The binder covers one face of a helix in the DNA mismatch repair protein Vsr from Actinomycetes, along with a neighbouring loop rich in arginine. Valines, a glycine and a tyrosine give the middle of this face a nonpolar character, with charged and polar residues on either side.

Target sequence: MRRTRRSGTAPEIALRRALHRRGLRFLVDVAAPGTNRRRRVDVLLRGARIALFIDGCFWHSCPEHGRVPKRNHDWWQVKLYGVVVRDRDTDAQLSSAGWLVVRVWEHDDPEEAADRIAALVRARRAKAPNPRTLGAGG

Starting binder, a 93-residue minibinder: PPLAYVPGEPLTKAELLAMAAFLVTIVNKPEEERKRLIREAAKDPVKGIYLKQLTKEEEKERLIKLLREMEISERTIEAVKKLLEEFKKALSQ

Here is the predicted structure of the unmutated complex.
């Protein structure tokens, strides 16, 4: 039942609300552009070409909170290391397709994360070609 | 200490993935930082042993097969192979 839904964790909702309050537009839980469509992006800001992931501390080996369960330790190591390998590969595929990958931890302050993302959006818009901008000399 | 490692035995799946995780994490670092991290890994009493084993053709092919089964991109696989060659050269110095 619930294994088919991936959106709506409390940290994801908090960050999405903070992004929305800053006027940013985005898609939620979409196929990663430039991949085989089996990779997912938590939040996709198409205009700025930002692919945003909210990484859970357990599954993504957070330096502060990640730990390997003692029971079935080898099995968990395979799973957790596998996540690292797939994350780096997803990042590489997105980057090669022209996307900026941003990963935030679920424990990060969502207002601070949204500020950083908004700043990245502004920086990328300043570089984008636009026939109506006064980009002379730039 | 590398108590789990026995010379001549194949690396476990966990060991293969741990080394792959290290390699893919450093693949996009600036060249100077990447070279430093490889040299540090070569001197590490645990990581160096595992990476040395992984430069052998049989173990490297096992890793590549595993990465393909995980649907890791050929771009990433080629980067890993290139880093393993850099490590092998560092060991020969």
């Amino acid at each position: 039942m619930r294994r088919t839904r991936r959106s709506g964790t409390a940290p994801e909702i908090a960050l999405r609300r903070a992004l929305h309050r800053r006027g940013l537009r985005f898609l939620v839980d979409v196929a990663a552009p430039g991949t085989n469509r089996r990779r997912r992006v938590d939040v996709l800001l198409r205009g700025a070409r930002i692919a945003l992931f909210i990484d859970g501390c357990f599954w993504h080996s957070c330096p502060e909170h990640g730990r390997v369960p003692k029971r079935n330790h080898d099995w968990w190591q395979v799973k957790l290391y596998g996540v690292v390998v797939r994350d780096r590969d997803t990042d590489a595929q997105l980057s090669s397709a022209g996307w900026l990958v941003v990963r935030v931890w679920e424990h990060d302050d969502p207002e601070e994360a949204a500020d950083r993302i908004a700043a990245l959006v502004r920086a990328r818009r300043a570089k984008a070609p636009n026939p109506r901008t006064l980009g002379a000399g730039g | 200490p590398p108590l789990a490692y026995v010379p001549g035995e194949p690396l476990t799946k966990a060991e293969l993935l741990a080394m792959a995780a290290f390699l893919v994490t450093i693949v996009n670092k600036p060249e100077e930082e990447r070279k430093r991290l490889i040299r540090e890994a070569a001197k590490d009493p645990v990581k160096g042993i595992y990476l040395k084993q992984l430069t052998k053709e049989e173990e490297k092919e096992r890793l590549i097969k595993l990465l393909r089964e995980m649907e890791i991109s050929e771009r990433t696989i080629e980067a890993v192979k290139k880093l393993l060659e850099e490590f092998k050269k560092a060991l020969s110095q």

Every structure here is a computer model, and every binding outcome is a prediction drawn from such models, not a measurement.

At the start, the binder's helix 1 lies along the target's V78, Y81, V84 and R88. Binder M70 ends helix 4 against the target's G82 and V85, and the following loop and the start of helix 5 meet the target's R38, R39, R86, D89 and Q93. Each round makes replacements in the working design, the best binder so far, and is judged against it.

Problem: Following A20->Q in helix 1, how does the binder compare with the working design?

Solution: It is predicted to bind far worse. Binder A20 only grazes the target's V85, and with glutamine the model finds no reliable placement for the binder. A longer, polar side chain probably fits poorly beside that valine. The starting design stays.

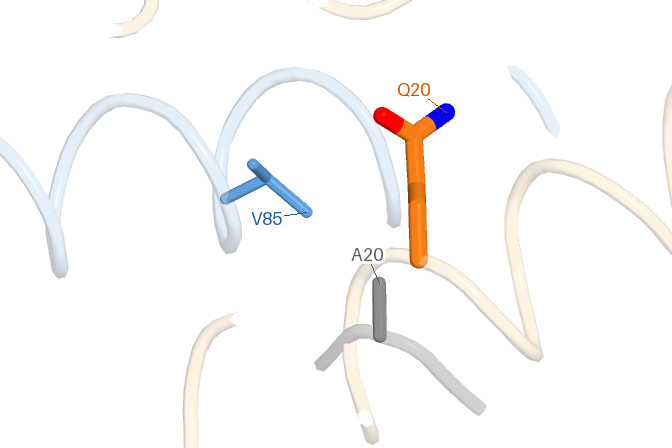
A20->Q beside target V85, with the old side chain gray, the new one orange and target residues blue. The close-ups each come from a single predicted structure, whose polar contacts are dashed; the text follows the consensus of the predictions, so the two can differ.

Problem: Would L17->E with T25->S, both in helix 1, be a step backward?

Solution: Yes, predicted binding worsens sharply, and the pair is dropped. Binder L17 rests against the target's V78, while T25 just brushes its V84 and R88. The variant has no dependable bound position. Burying a charge against valine is a plausible cause, though the serine may contribute.

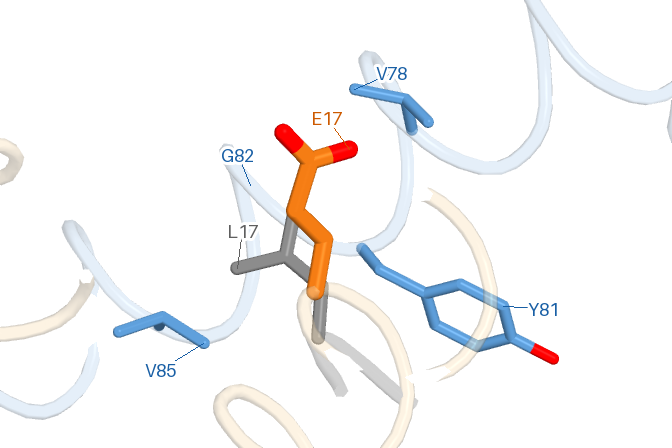
L17->E near target V78, Y81, G82 and V85, with the variant overlaid on the earlier pose.

Problem: Judge the variant with R36->E in helix 2 and E61->K in helix 4: does binding drop?

Solution: No, it is predicted to hold steady. Neither binder position keeps contact with the target before or after, which likely explains why reversing both charges matters so little. Neither replacement is kept.

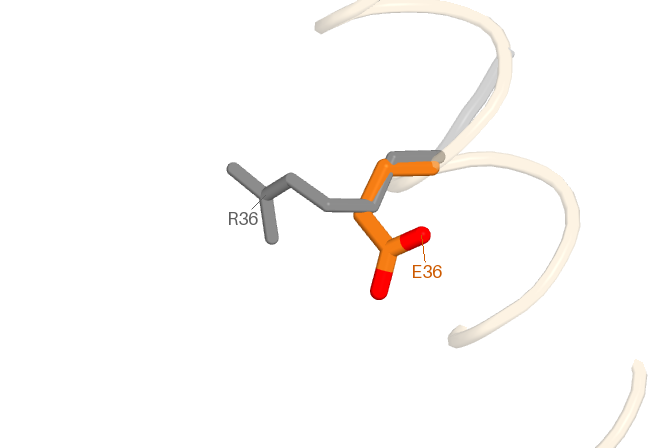
R36->E, with the old binder overlaid on the new pose and no target residue near enough to draw.

Problem: Following L67->E and M70->F in helix 4, how does the binder compare?

Solution: Its computed binding is much worse, with no trustworthy complex. Binder L67 lightly touches the target's V85, while M70 lies over G82 and V85 and makes a backbone hydrogen bond to R86. A rigid ring may not settle where flexible methionine does, and glutamate is a poor neighbour for valine. Either could be responsible, and both are discarded.

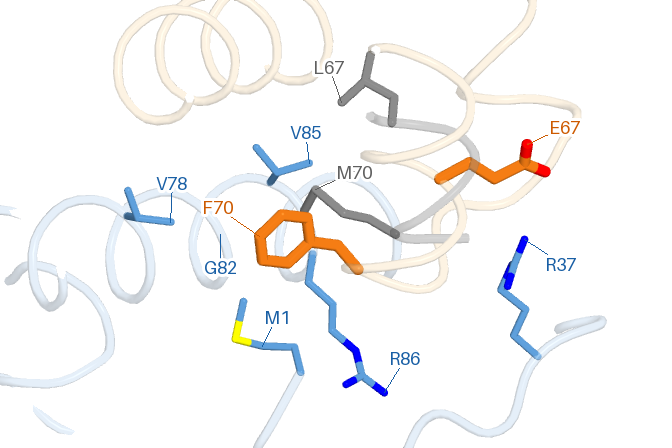
M70->F and L67->E amid target M1, R37, V78, G82, V85 and R86.

Problem: Would L17->Q with A20->I in helix 1 set the binder back?

Solution: Yes, modelled binding falls a long way, so the working design is unchanged. Binder L17 and A20 lie by the target's V78 and V85 respectively, but the variant cannot be placed reliably. Glutamine gives up leucine's nonpolar surface, and isoleucine may crowd position 20, which would also fit the earlier loss with glutamine there.

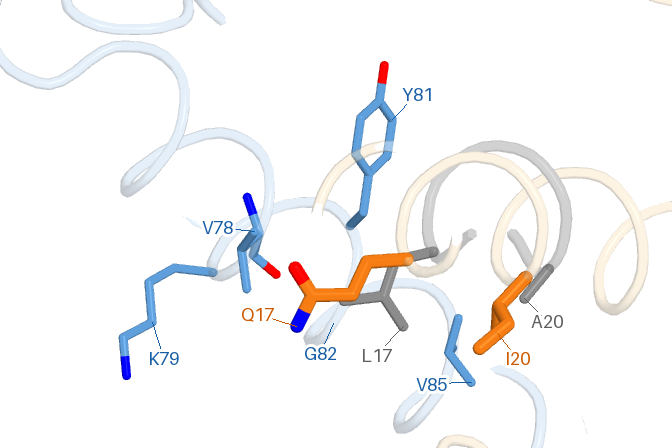
L17->Q and A20->I near target V78, K79, Y81, G82 and V85, overlaid on the earlier pose.

Problem: Judge T25->S in helix 1 with M70->Q in helix 4: does binding drop?

Solution: Yes, it is predicted to drop steeply, and no convincing complex forms. Binder T25 has only a marginal hold on the target's V84 and R88, so suspicion falls more on position 70, where a polar amide replaces methionine's cover over G82 and V85. Both replacements are set aside.

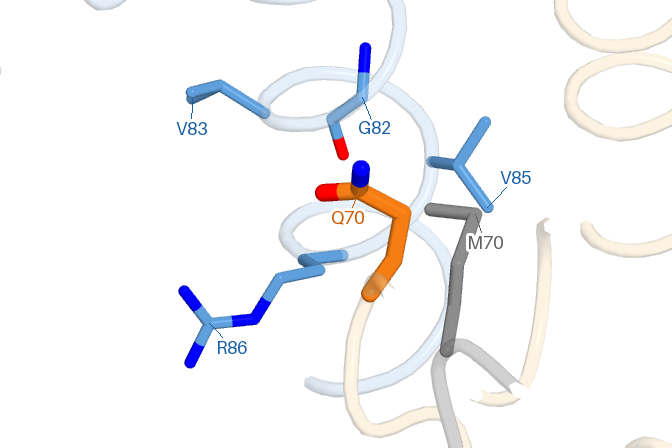
M70->Q beside target G82, V83, V85 and R86.

Problem: Following I72->H in the loop after helix 4, how does the binder compare?

Solution: It is expected to bind far worse, and isoleucine stays. Binder I72 nestles among the target's V85, R86 and D89, whereas the histidine variant has no well-defined docking position. This spot appears to favor a branched, nonpolar side chain over a flat, polar ring.

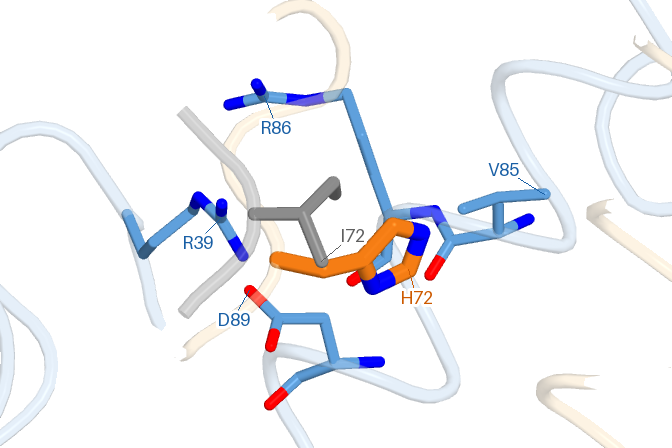
I72->H near target R39, V85, R86 and D89, overlaid on the earlier pose.

Problem: Would A14->K in helix 1 be a step backward?

Solution: No, it is a predicted step forward. Binder A14 scarcely reaches the target's D74, Q77, V78 and Y81. Lysine lies against D74 and V78 and forms a salt bridge with D74. Its hydrocarbon stem and charged tip seem well matched to a site where nonpolar surface meets an acid. K14 joins the working design.

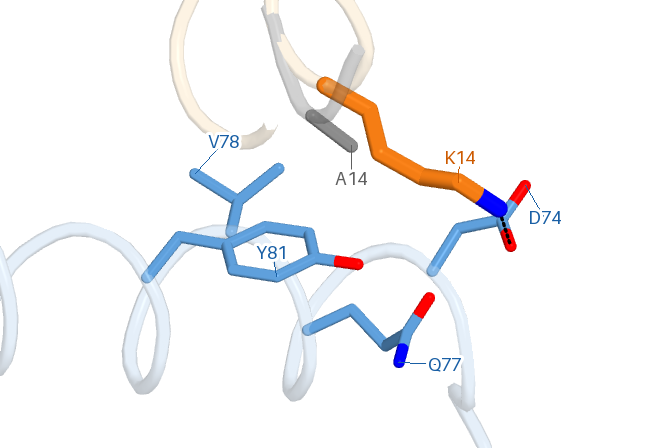
A14->K among target D74, Q77, V78 and Y81.

Problem: Judge M70->Q in helix 4 with E71->D in the adjoining loop: does binding drop?

Solution: Yes, computed binding drops, and the pair is not kept. Binder Q70 makes a backbone hydrogen bond to the target's R86 but loses methionine's contact with G82 and V85. Like E71, binder D71 forms a salt bridge with the target's R38 and a backbone hydrogen bond to R39, and it adds salt bridges to R39 and R86 and a hydrogen bond to N36. Binder N28 also gains a hydrogen bond to the backbone of target R88. These polar gains apparently cannot repay the lost nonpolar contact.

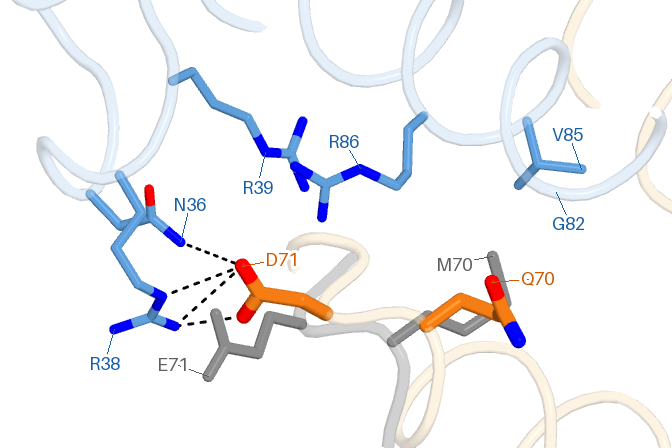
E71->D and M70->Q near target N36, R38, R39, G82, V85 and R86.

Problem: Following V24->R in helix 1 and E71->A in the loop, how does the binder compare?

Solution: Its predicted binding is far worse, with no credible bound arrangement. Binder V24 sits against the target's V85 and R88, where an arginine could be both bulky and repelled. Alanine at 71 cannot keep the salt bridge to target R38. The two effects cannot be separated, and neither replacement is retained.

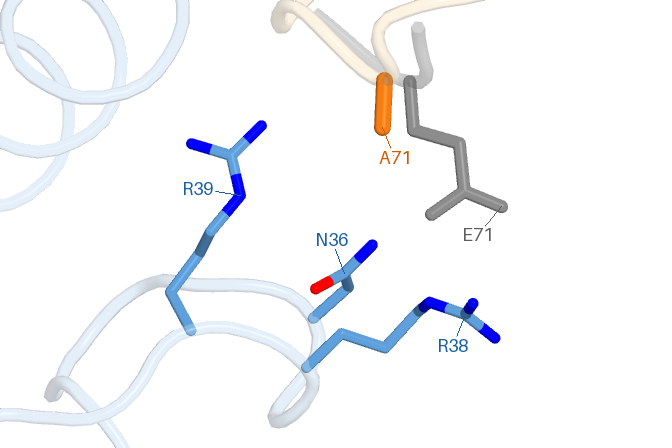
E71->A near target N36, R38 and R39, overlaid on the earlier pose.

Problem: Would L17->E in helix 1 with M70->Q in helix 4 be a step backward?

Solution: Yes, modelled binding worsens greatly, and the binder's placement becomes uncertain. Binder L17 now covers the target's V78 and Y81, and M70 covers G82 and V85. Turning both polar probably strips away much of the interface's nonpolar core. The working design stands.

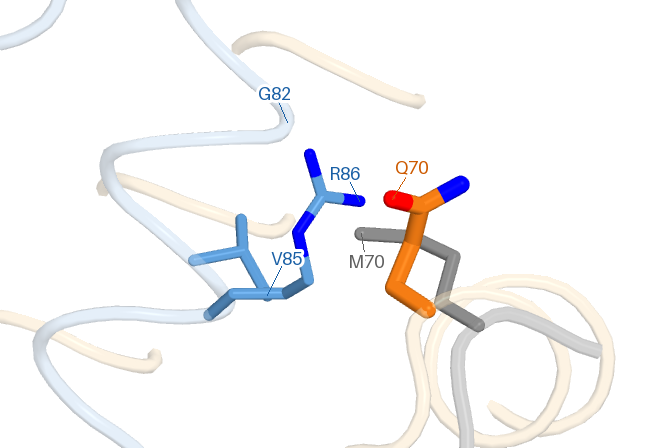
M70->Q near target G82, V85 and R86, overlaid on the earlier pose.

Problem: Judge T25->N in helix 1 with E71->D in the loop: does binding drop?

Solution: No, it is predicted to climb, and both are carried forward. Binder N25 settles against the target's R88, which threonine only skims. The shorter acid at 71 keeps the salt bridge to target R38 and the backbone bond to R39, and adds a hydrogen bond to N36. Binder K14 also gains contact with target Y81. Credit cannot be divided, but the result suggests that Q70 was the liability in the earlier pairing with D71.

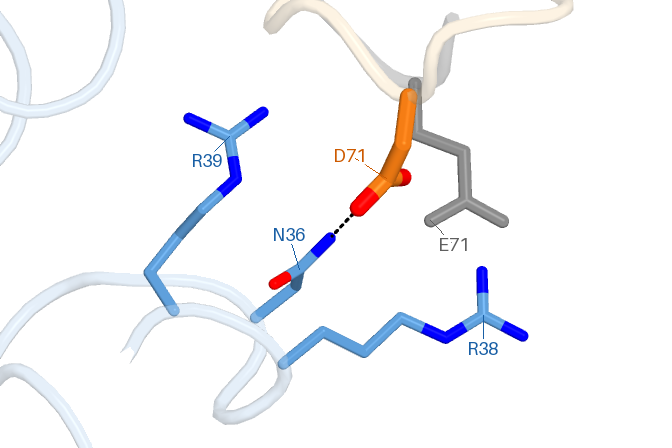
E71->D beside target N36, R38 and R39.

Problem: Following N25->F in helix 1 and R75->N in helix 5, how does the binder compare?

Solution: It is computed to bind much worse, so both are rejected. Binder N25 leans on the target's R88 and binder R75 on its S96, while the variant has no reliable pose. Phenylalanine may be too large beside R88, though shortening residue 75 could also matter.

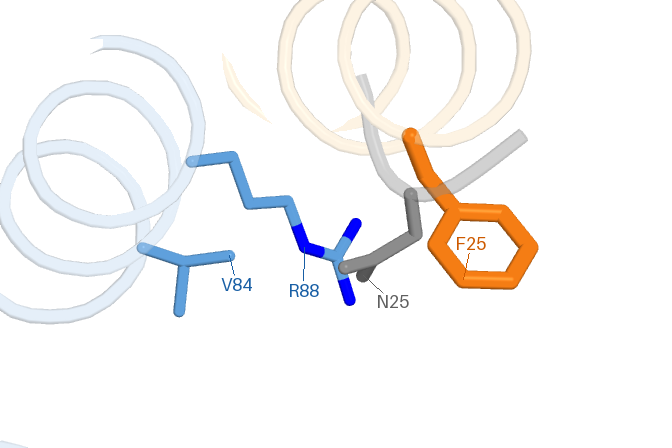
N25->F beside target V84 and R88.

Problem: Would A18->F in helix 1 with V27->I in the following loop set the binder back?

Solution: No, predicted binding moves forward, and both enter the working design. Binder residue 18 touches the target's Y81 before and after, but an aromatic ring can offer tyrosine more surface than a methyl group can. Residue 27 has no lasting target contact in either form. F18 is the likelier contributor, although this round does not isolate it.

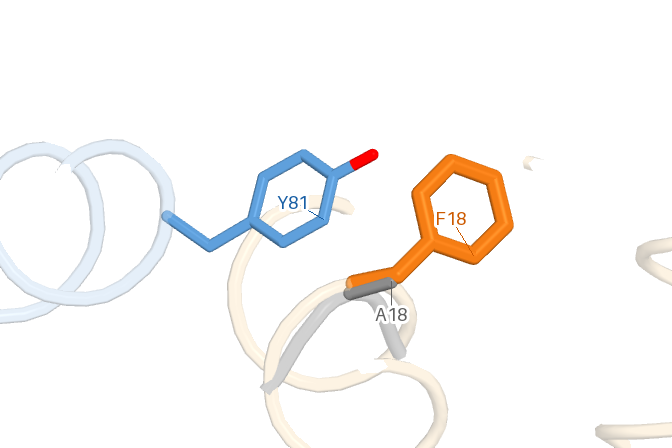
A18->F against target Y81.

Problem: Judge F18->A in helix 1 with R75->E in helix 5: does binding drop?

Solution: Yes, it drops in the model, and the pair is discarded. Binder A18 still meets the target's Y81, with a much smaller side chain. Binder E75 forms a hydrogen bond to target S96, which arginine hardly reaches, and binder T76 gains contact with target D89. Losing the ring may outweigh these additions.

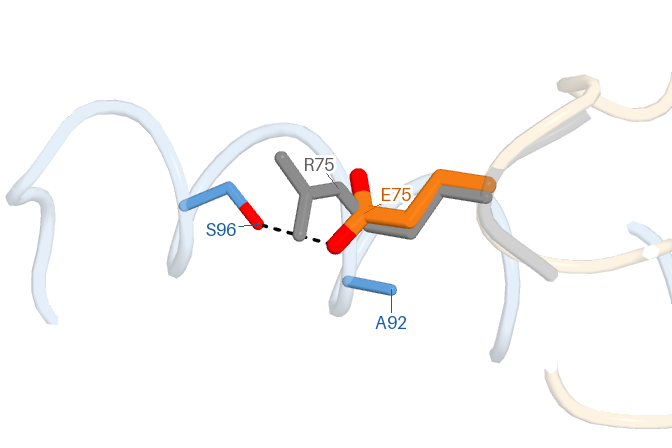
R75->E near target A92 and S96.

Problem: Following R75->E and E85->D in helix 5, how does the binder compare?

Solution: It is predicted to bind comparably, so the working design stays. Binder E75 again forms a hydrogen bond to the target's S96, binder residue 85 has no persistent target contact either way, and binder K14 loses its contact with target Y81. Since E75 seems tolerated here, the previous round's decline points toward the loss of F18.

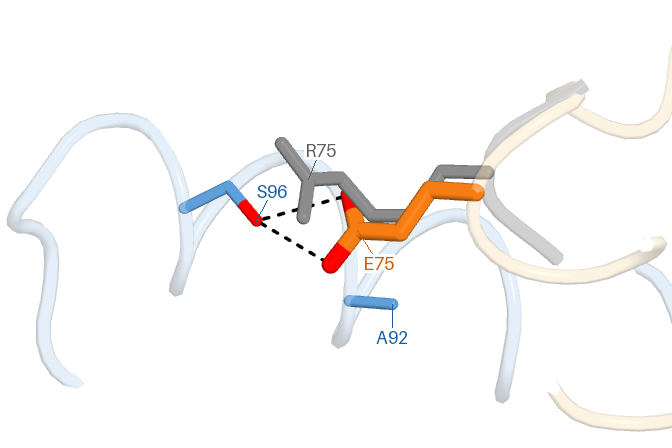
R75->E alongside target A92 and S96.

The best design overall carries A14->K, A18->F, T25->N, V27->I and E71->D. It is predicted to bind far better than the start, with a confidently modelled interface.

Final binder sequence: PPLAYVPGEPLTKKELLFMAAFLVNIINKPEEERKRLIREAAKDPVKGIYLKQLTKEEEKERLIKLLREMDISERTIEAVKKLLEEFKKALSQ

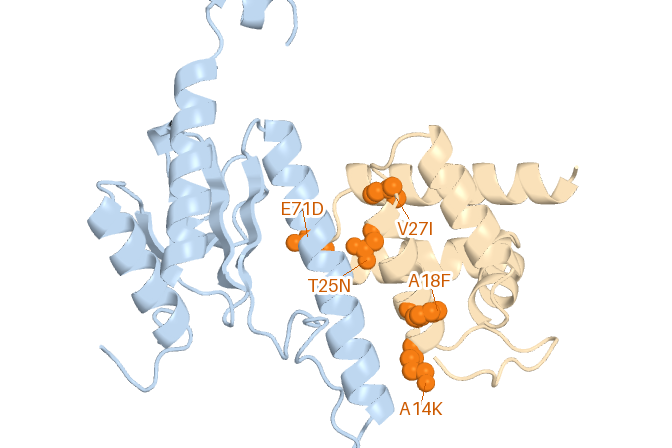
The whole final complex, with the target pale blue, the binder pale orange and side chains that differ from the start as orange spheres.

The predictions favor a binder that covers the target's V78, Y81, G82, V84 and V85 with closely fitting nonpolar side chains: L17, A21, V24, M70 and I72, a small residue at 20, and probably an aromatic ring at 18 against Y81. Around that core, they favor lysine at binder position 14, which in the final model pairs with target D74 and forms a hydrogen bond to Q77. They also favor an acid at 71 facing the target's N36, R38 and R39, with aspartate there and asparagine at 25 doing well together. Binder S73 and T76 supply hydrogen bonds to target D89, though neither is varied.

The models argue against polar or charged replacements at binder positions 17, 24, 70 and 72, and against added bulk at 20 or a large ring at 25 or 70, although most of these are tested only in pairs. Extra polar bonds do not appear to make up for uncovering the target's nonpolar centre.